Biochemist: The starting design is an 80-residue minibinder with this sequence: GLFSDEEIEAMRDMLKELFQYMSAEEFMADLKELATSNSPFEREIYRRVYAAYKEAVDNGASEENVKAAIIRAFVEVIRQ

Its target is a flavodoxin domain-containing protein from Bacillota, or possibly one domain of it: MVIVYKSNSGYTKEYAKLLSDALDVPAYSIDYLPEVHKGKDILFLGWVFAGSVVGYKKAAKLCNVRCVCAVGMGPPMSELVPGFRAKMSIPAGVEVFYLQGGFDINKLKGPMKLIMKIKVKEIAGRFAGKTDLSPEEQATLNMTSVGDSCVSLENLAPVIDWYKKN

Co-folded model of the target and the binder:
């Protein structure tokens, strides 16, 4: 089994590298996947955008996806994984994990960066001058702030445990 | 294509979500910075989306239909 990832801002690639080192398994970008690995079992890591796990459908078309790691900006929440399964039509036999990465608008690329720039500006304007934000409102505002990476080997522990049992 | 169908659909969904919080006019004002981008692709995004926006507005379309025209044009440009 090999690791395959789709990254935009680099957090997903960081997780793929950590996991590759921990499992002693090579990791490849889906955009440069060697032909010899197509049709084989993979562990896939993709980044979260608008509730989608970017790159999953391409990975599932090219390979047999055994596990999906969804790398997102916000903290883990119990509804995230079920949401990804439903939106991406991920089969019940495929294991799904959520990993918190980070947010840095300057690391995003292409039209997705553009959309996120507009969204960040809208959120900043929506909450400008407010001093009594609800927890939900504060979480929304926090999601758009550039912050430290949350990428860690500790966050990968459930993924590593799954790999060793499967 | 430069983007998978999955990536395109994710961008469509994000635009729909964004339009719950801003007007078509506000979105176009923010998008205008692309008109002078060093990227020919970004300039093309603006050109195509602005044309669709202006046509919809000139034809008296509802706010909902102007937003739909913007999303359709954006998706069409990035689809290739």
């Amino acid at each position: 089994m090999v690791i395959v990832y789709k990254s935009n801002s680099g957090y997903t690639k960081e997780y793929a590298k950590l996991l590759s080192d921990a499992l002693d398994v090579p990791a490849y970008s889906i955009d440069y996947l060697p032909e010899v690995h197509k049709g084989k079992d993979i562990l896939f890591l993709g980044w979260v955008f608008a509730g989608s796990v970017v790159g999953y459908k391409k990975a599932a078309k090219l390979c047999n996806v055994r596990c999906v790691c969804a790398v997102g900006m916000g903290p883990p929440m119990s509804e995230l994984v079920p949401g990804f399964r439903a939106k991406m039509s991920i089969p019940a036999g495929v294991e799904v994990f959520y990993l918190q990465g980070g947010f840095d608008i300057n690391k995003l690329k292409g039209p997705m960066k553009l959309i996120m720039k507009i969204k960040v500006k809208e959120i900043a304007g929506r909450f400008a001058g407010k001093t009594d934000l609800s927890p939900e409102e504060q979480a929304t505002l926090n999601m758009t702030s550039v912050g430290d990476s949350c990428v860690s080997l500790e966050n990968l522990a459930p993924v590593i445990d799954w790999y060793k049992k499967n | 294509g430069l983007f998978s169908d999955e990536e395109i659909e994710a961008m469509r969904d994000m635009l729909k979500e964004l339009f719950q919080y801003m007007s078509a006019e506000e979105f176009m004002a923010d998008l205008k910075e692309l008109a002078t981008s060093n990227s020919p692709f970004e300039r093309e995004i603006y050109r195509r989306v602005y044309a669709a926006y202006k046509e919809a507005v000139d034809n008296g379309a509802s706010e909902e239909n102007v937003k739909a025209a913007i999303i359709r044009a954006f998706v069409e440009v990035i689809r290739q």

How does the binder sit?

Structural biologist: Every structure and outcome we discuss is computed, not measured. The binder's first helix runs from the target's Gly55, past Phe49, to Arg126. Its second helix and a few residues from the third and fourth cover a hydrophobic stretch of the target made of Pro111, Leu114, Ile115 and Ile118. Around the edges, acidic binder residues pair with target lysines.

Biochemist: Each round builds on the best design so far, the incumbent. What does L34Y do?

Structural biologist: It comes out ahead in the prediction and is kept. In the binder's second helix, Tyr34 rests against the target's Leu114, as the leucine did. The binder's Ile45 now meets Leu114 too, while its Met11 leaves the target's Phe49. The ring may help the binder close around Leu114.

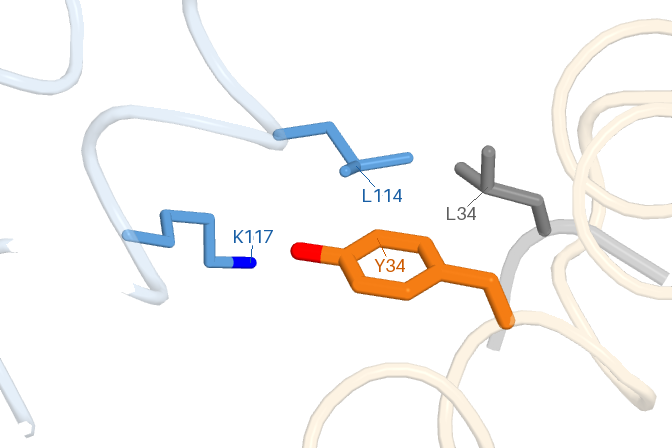
L34Y, with the old side chain in gray, the new one in orange, and the target's Leu114 and Lys117 in blue. In every panel, a dashed line is a polar contact in that particular model; the text follows the consensus of the predictions, so the two can differ.

Biochemist: What about L18W+Y21D+Y34E?

Structural biologist: That variant is far less likely to bind, by the model, and has no reliable placement. In the incumbent, Leu18 lies against the target's Lys119, Tyr21 against its Glu122 and Arg126, and Tyr34 against its Leu114. Trading two rings for acids plausibly removes packing surface, but no single change can be blamed.

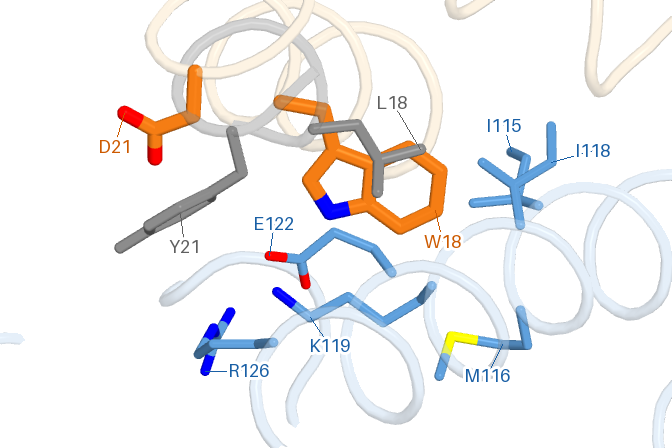
L18W and Y21D, with target residues including Ile118, Lys119, Glu122 and Arg126.

Biochemist: And F27W?

Structural biologist: The modelled interaction gets stronger, so Trp27 joins the incumbent. Both the old and new rings reach from the second helix to the target's Ile118, and the binder's Phe74 loses contact with the target's Leu114. The broader indole may cover Ile118 better, though no new contact explains the gain.

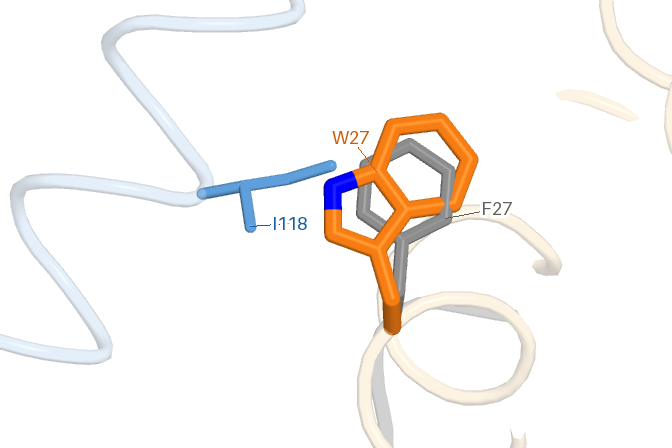
F27W beside the target's Ile118.

Biochemist: How does L31Y fare?

Structural biologist: It scores below the incumbent, and Leu31 stays. This second-helix leucine touches the target's Leu114, and tyrosine reaches Ile118 as well. The binder's Leu18 also picks up Ile118, but its Ile45 loses Leu114. Perhaps the larger, more polar side chain disturbs an already snug fit.

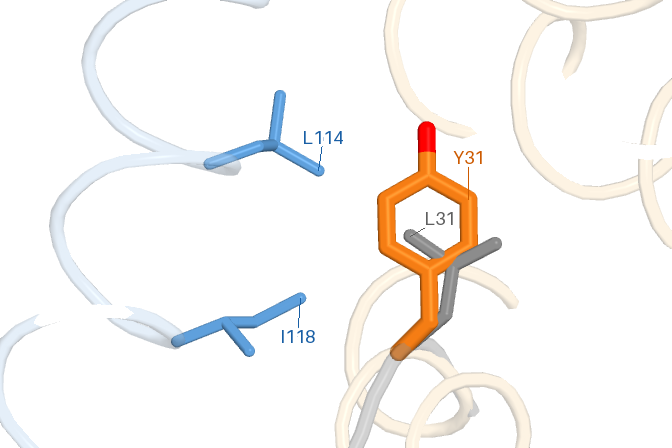
L31Y with the target's Leu114 and Ile118.

Biochemist: What happens with D13E+Y34F+E42K?

Structural biologist: It falls far behind in the prediction, with no dependable bound arrangement. The changes lengthen the acid that pairs with the target's Lys87, remove the hydroxyl from the ring on its Leu114, and reverse a third-helix charge that grazes its Gly110. Their effects cannot be separated, and none is kept.

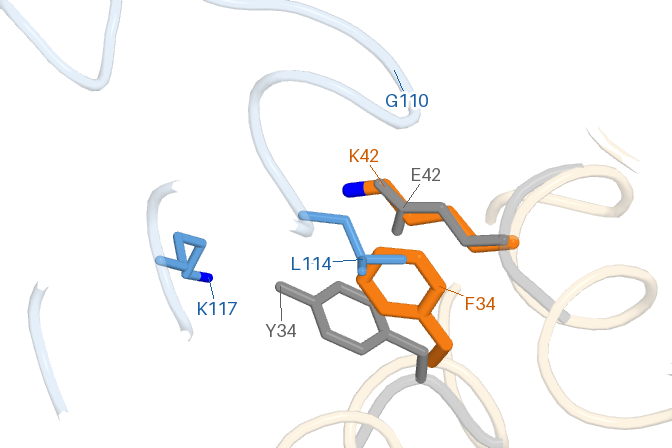
Y34F and E42K laid onto the earlier design's pose, near the target's Gly110, Leu114 and Lys117.

Biochemist: What does A10L do?

Structural biologist: It is expected to reduce affinity sharply. Ala10, in the first helix, sits against the target's Phe49. Leucine keeps that contact and adds the target's Ser52, but the binder's Glu6 loses its hydrogen bonds to the target backbone at Gly55 and Tyr56. The extra bulk probably nudges the start of the helix out of place.

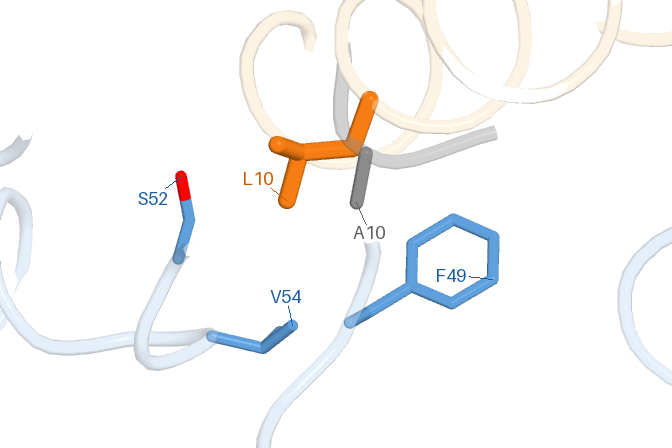
A10L with the target's Phe49, Ser52 and Val54.

Biochemist: And changing Glu6 itself, with E6I?

Structural biologist: That scores far below the incumbent, and the binder's position becomes uncertain. Glu6 lies along the target's Val54 and hydrogen-bonds to the backbone of Gly55, Tyr56 and Lys57, where a target helix begins. A carboxylate suits the exposed amide groups at such a site. Isoleucine cannot accept those bonds, so it likely removes an anchor.

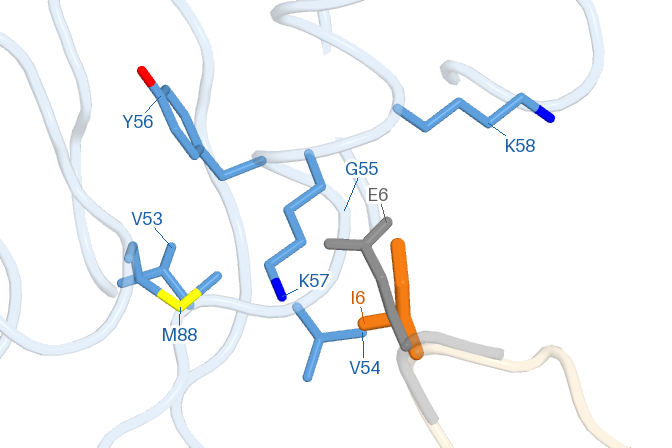
E6I laid onto the earlier design's pose, with target residues including Val54, Gly55, Tyr56 and Lys57.

Biochemist: How does the round with I45V go?

Structural biologist: The modelled interaction gets much weaker. Both isoleucine and valine reach the target's Leu114 from the third helix, so the contacts do not explain it. The missing carbon might loosen the binder's own packing, but that is a guess.

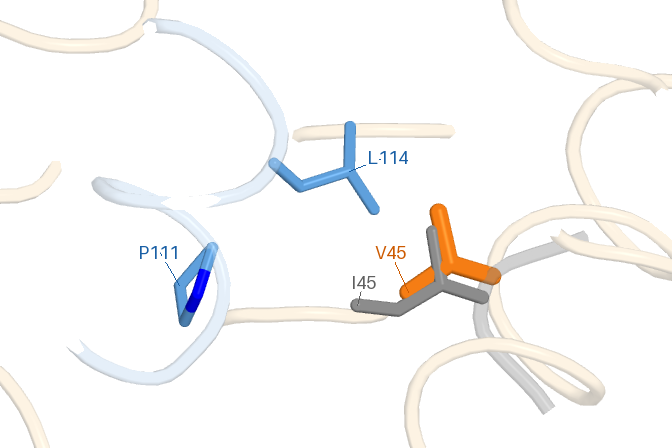
I45V near the target's Pro111 and Leu114.

Biochemist: What about D13W?

Structural biologist: By the model, it is much less likely to bind. Asp13, in the first helix, forms a salt bridge with the target's Lys87, whereas tryptophan leans on the target's Ala50. The binder's Glu6 also loses its bond to the target's Tyr56, and its Glu7 no longer pairs with the target's Lys6. A new hydrogen bond from the binder's Tyr34 to the target's Gly110 backbone apparently cannot compensate.

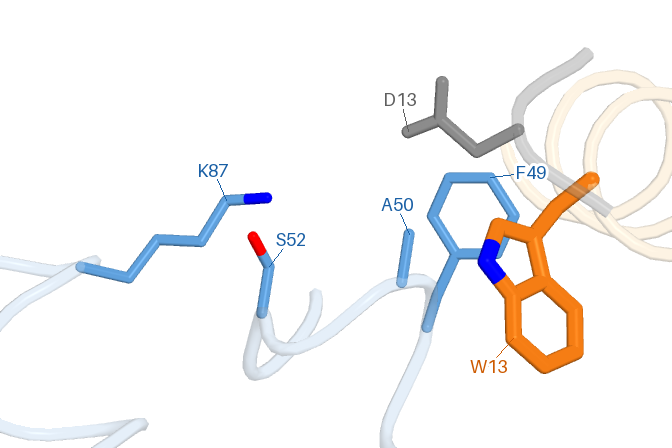
D13W among the target's Phe49, Ala50, Ser52 and Lys87.

Biochemist: And F3Y+E26Q+I45L?

Structural biologist: That scores above the incumbent, and all three changes carry forward. Tyr3, in the binder's opening loop, keeps the phenylalanine's contact with the target's Pro111. Position 26, in the second helix, has no lasting contact before or after. Leu45 only brushes the target's Leu114, while the binder's Phe74 regains it. Repacking there may help, but no one change can take the credit.

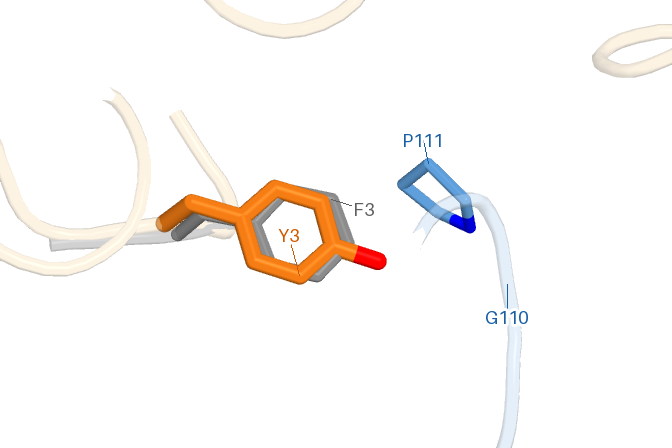
F3Y beside the target's Gly110 and Pro111.

Biochemist: What comes of E7Y+A10W+W27I?

Structural biologist: It comes out far behind in the prediction, which finds no convincing way to seat it. The binder gives up the acid paired with the target's Lys6, the small residue facing its Phe49, and the indole on its Ile118. Crowding at position 10 would agree with A10L, though the other changes may contribute.

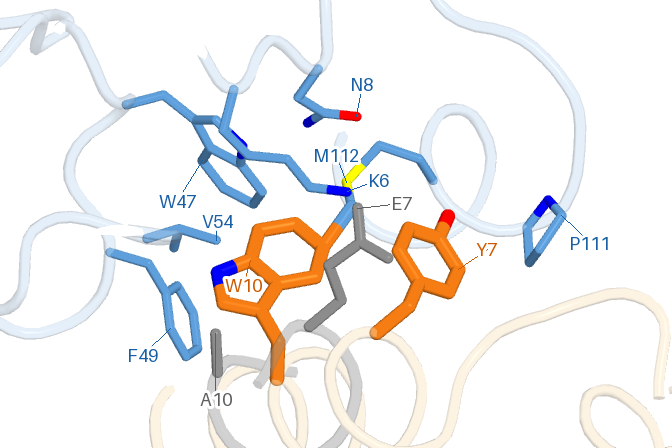
A10W and E7Y, with target residues including Lys6, Trp47, Phe49 and Val54.

Biochemist: How about E17D+Y21Q+M22R?

Structural biologist: Together they are expected to reduce affinity. Late in the first helix, the shorter Asp17 loses the salt bridge to the target's Lys119, and Gln21 keeps the target's Glu122 but not Arg126. In the following loop, Arg22 gives up methionine's contact with the target's Ile118. The target's Lys121 also switches partners, from the binder's Asp30 to Glu33. The losses seem to outweigh the new contacts nearby.

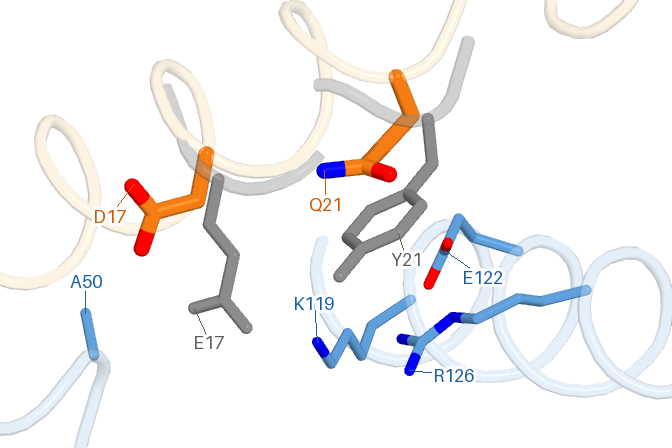
Y21Q and E17D with the target's Ala50, Lys119, Glu122 and Arg126.

Biochemist: What does L18Y do?

Structural biologist: Binding becomes far less likely, by the model, and no trustworthy complex emerges. The binder's Leu18 lies against the target's Lys119, presumably along its hydrocarbon stem. An aromatic ring may be too bulky here, which would also fit the earlier round containing L18W.

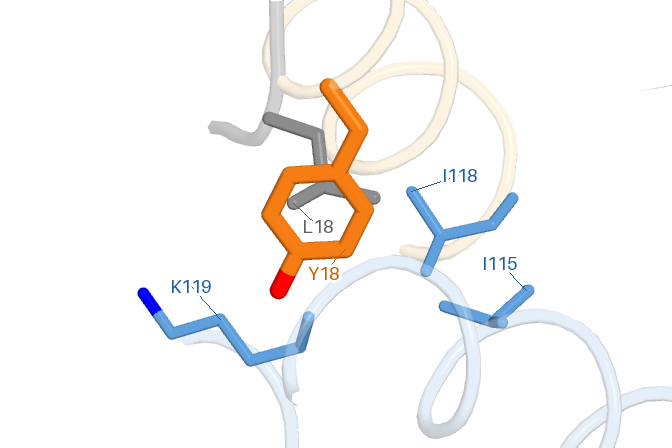
L18Y with the target's Ile115, Ile118 and Lys119.

Biochemist: And Y3M+W27I+L45V?

Structural biologist: The modelled interaction weakens greatly. Met3 still meets the target's Pro111 and Val45 touches its Leu114, but Ile27 no longer holds its Ile118. Despite some gains elsewhere, the binder's Met22 also leaves Ile118, and its Met14 and Glu17 leave the target's Lys119. Earlier rounds make both the lost tryptophan and the valine suspects, without settling their shares.

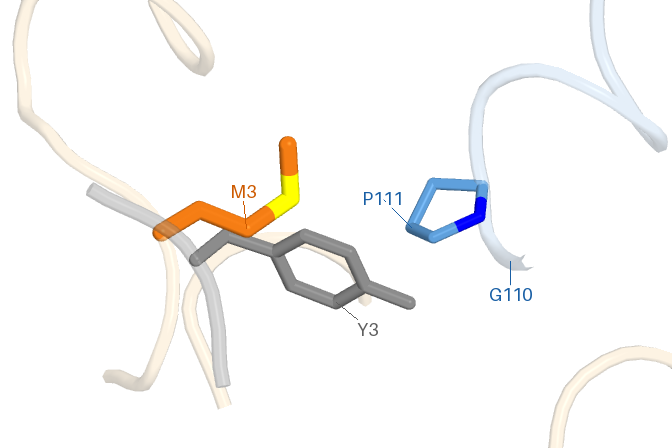
Y3M beside the target's Gly110 and Pro111.

Biochemist: What happens with M11A?

Structural biologist: It scores far below the incumbent. Met11 extends from the first helix to the target's Pro111, Met112 and Ile115. Alanine only skims Ile115 and Phe49 on the target, and the binder's Phe41 loses Pro111 too. The shorter side chain probably leaves a hollow in the hydrophobic center of the interface.

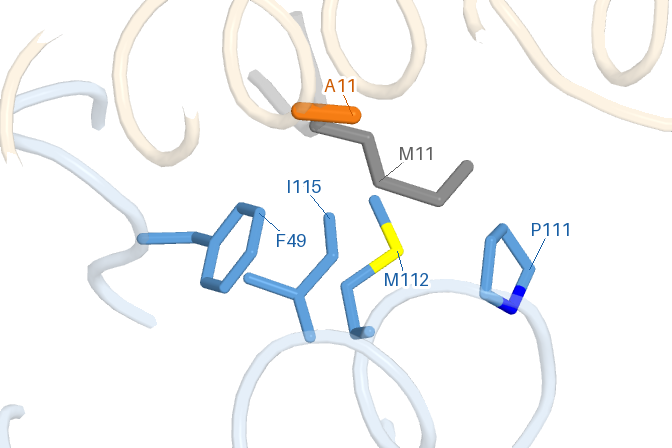
M11A among the target's Phe49, Pro111, Met112 and Ile115.

Biochemist: How does D13N fare?

Structural biologist: A large drop in affinity is predicted. Asparagine is about the size of aspartate but neutral, and the salt bridge gives way to glancing contact with the target's Lys87 and Ala50. Together with D13W, this suggests that the charge matters. Glutamate appears here only alongside other changes, so whether a longer acid could serve stays open.

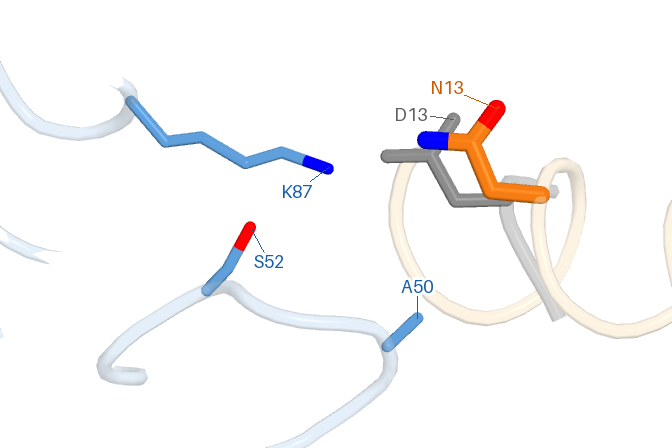
D13N with the target's Ala50, Ser52 and Lys87.

Biochemist: What about L15W?

Structural biologist: The prediction puts it far behind. Leu15, in the first helix, rests on the target's Ile115. Tryptophan keeps that contact and adds the target's Leu114, which the binder's Phe74 then loses. The large ring may win its place by displacing a neighbor.

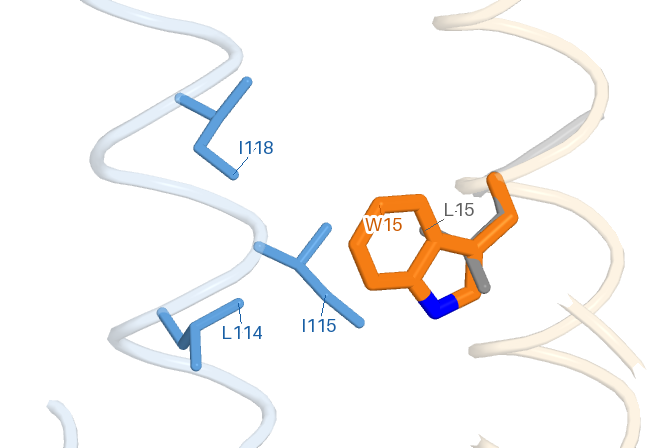
L15W with the target's Leu114, Ile115 and Ile118.

Biochemist: And S4D?

Structural biologist: It is expected to enhance affinity, and it is kept. Ser4, in the opening loop, has no consistent partner on the target, whereas Asp4 forms a salt bridge with the target's Lys6. The binder's Glu7 still pairs with that lysine, so the gain plausibly comes from adding an attraction without disturbing other contacts.

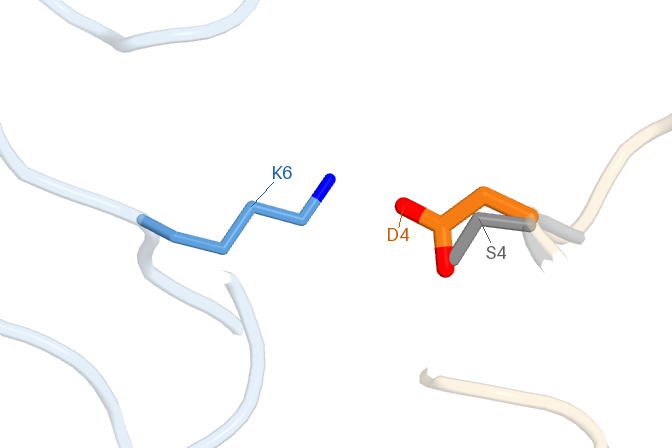
S4D beside the target's Lys6.

Biochemist: Which design is best overall?

Structural biologist: The one carrying F3Y+S4D+E26Q+F27W+L34Y+I45L. It comes out far ahead of the start in the prediction, and its interface is modelled with confidence. Its sequence is: GLYDDEEIEAMRDMLKELFQYMSAEQWMADLKEYATSNSPFERELYRRVYAAYKEAVDNGASEENVKAAIIRAFVEVIRQ

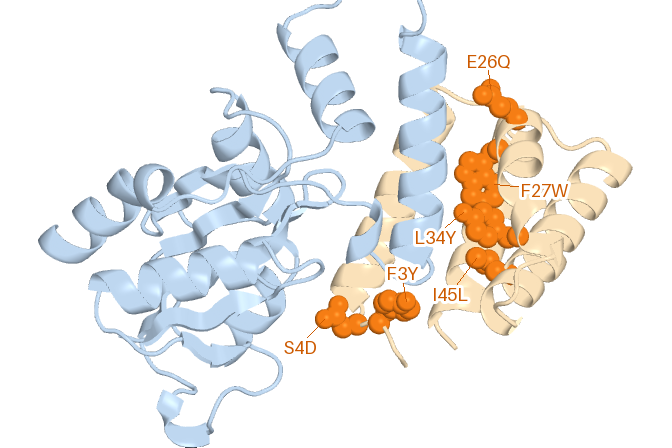
The whole final complex, with the target in pale blue, the binder in pale orange, and side chains that differ from the start as orange spheres.

Biochemist: So what does this target want from a binder?

Structural biologist: The predictions favor a closely fitted hydrophobic center bordered by acids. The binder's Met11 supplies a long nonpolar side chain for the target's Pro111, Met112 and Ile115. Leucine is preferred to the aromatics tried at binder positions 15, 18 and 31, while large rings suit positions 27 and 34, with tryptophan on the target's Ile118 and tyrosine on its Leu114.

At the border, they favor the binder's Glu6 against the target backbone from Gly55 to Lys58, its Asp13 at the target's Lys87, and its Asp4 at the target's Lys6. The binder's Glu7, Glu17, Asp30 and Glu33 also pair with lysines, though none is changed on its own.

They argue against removing the charge at binder positions 6 or 13, putting bulk in place of Ala10, trimming Met11 to alanine, or shrinking position 45 to valine. An added contact is a poor guide by itself, especially when a larger side chain gains it at a neighbor's expense.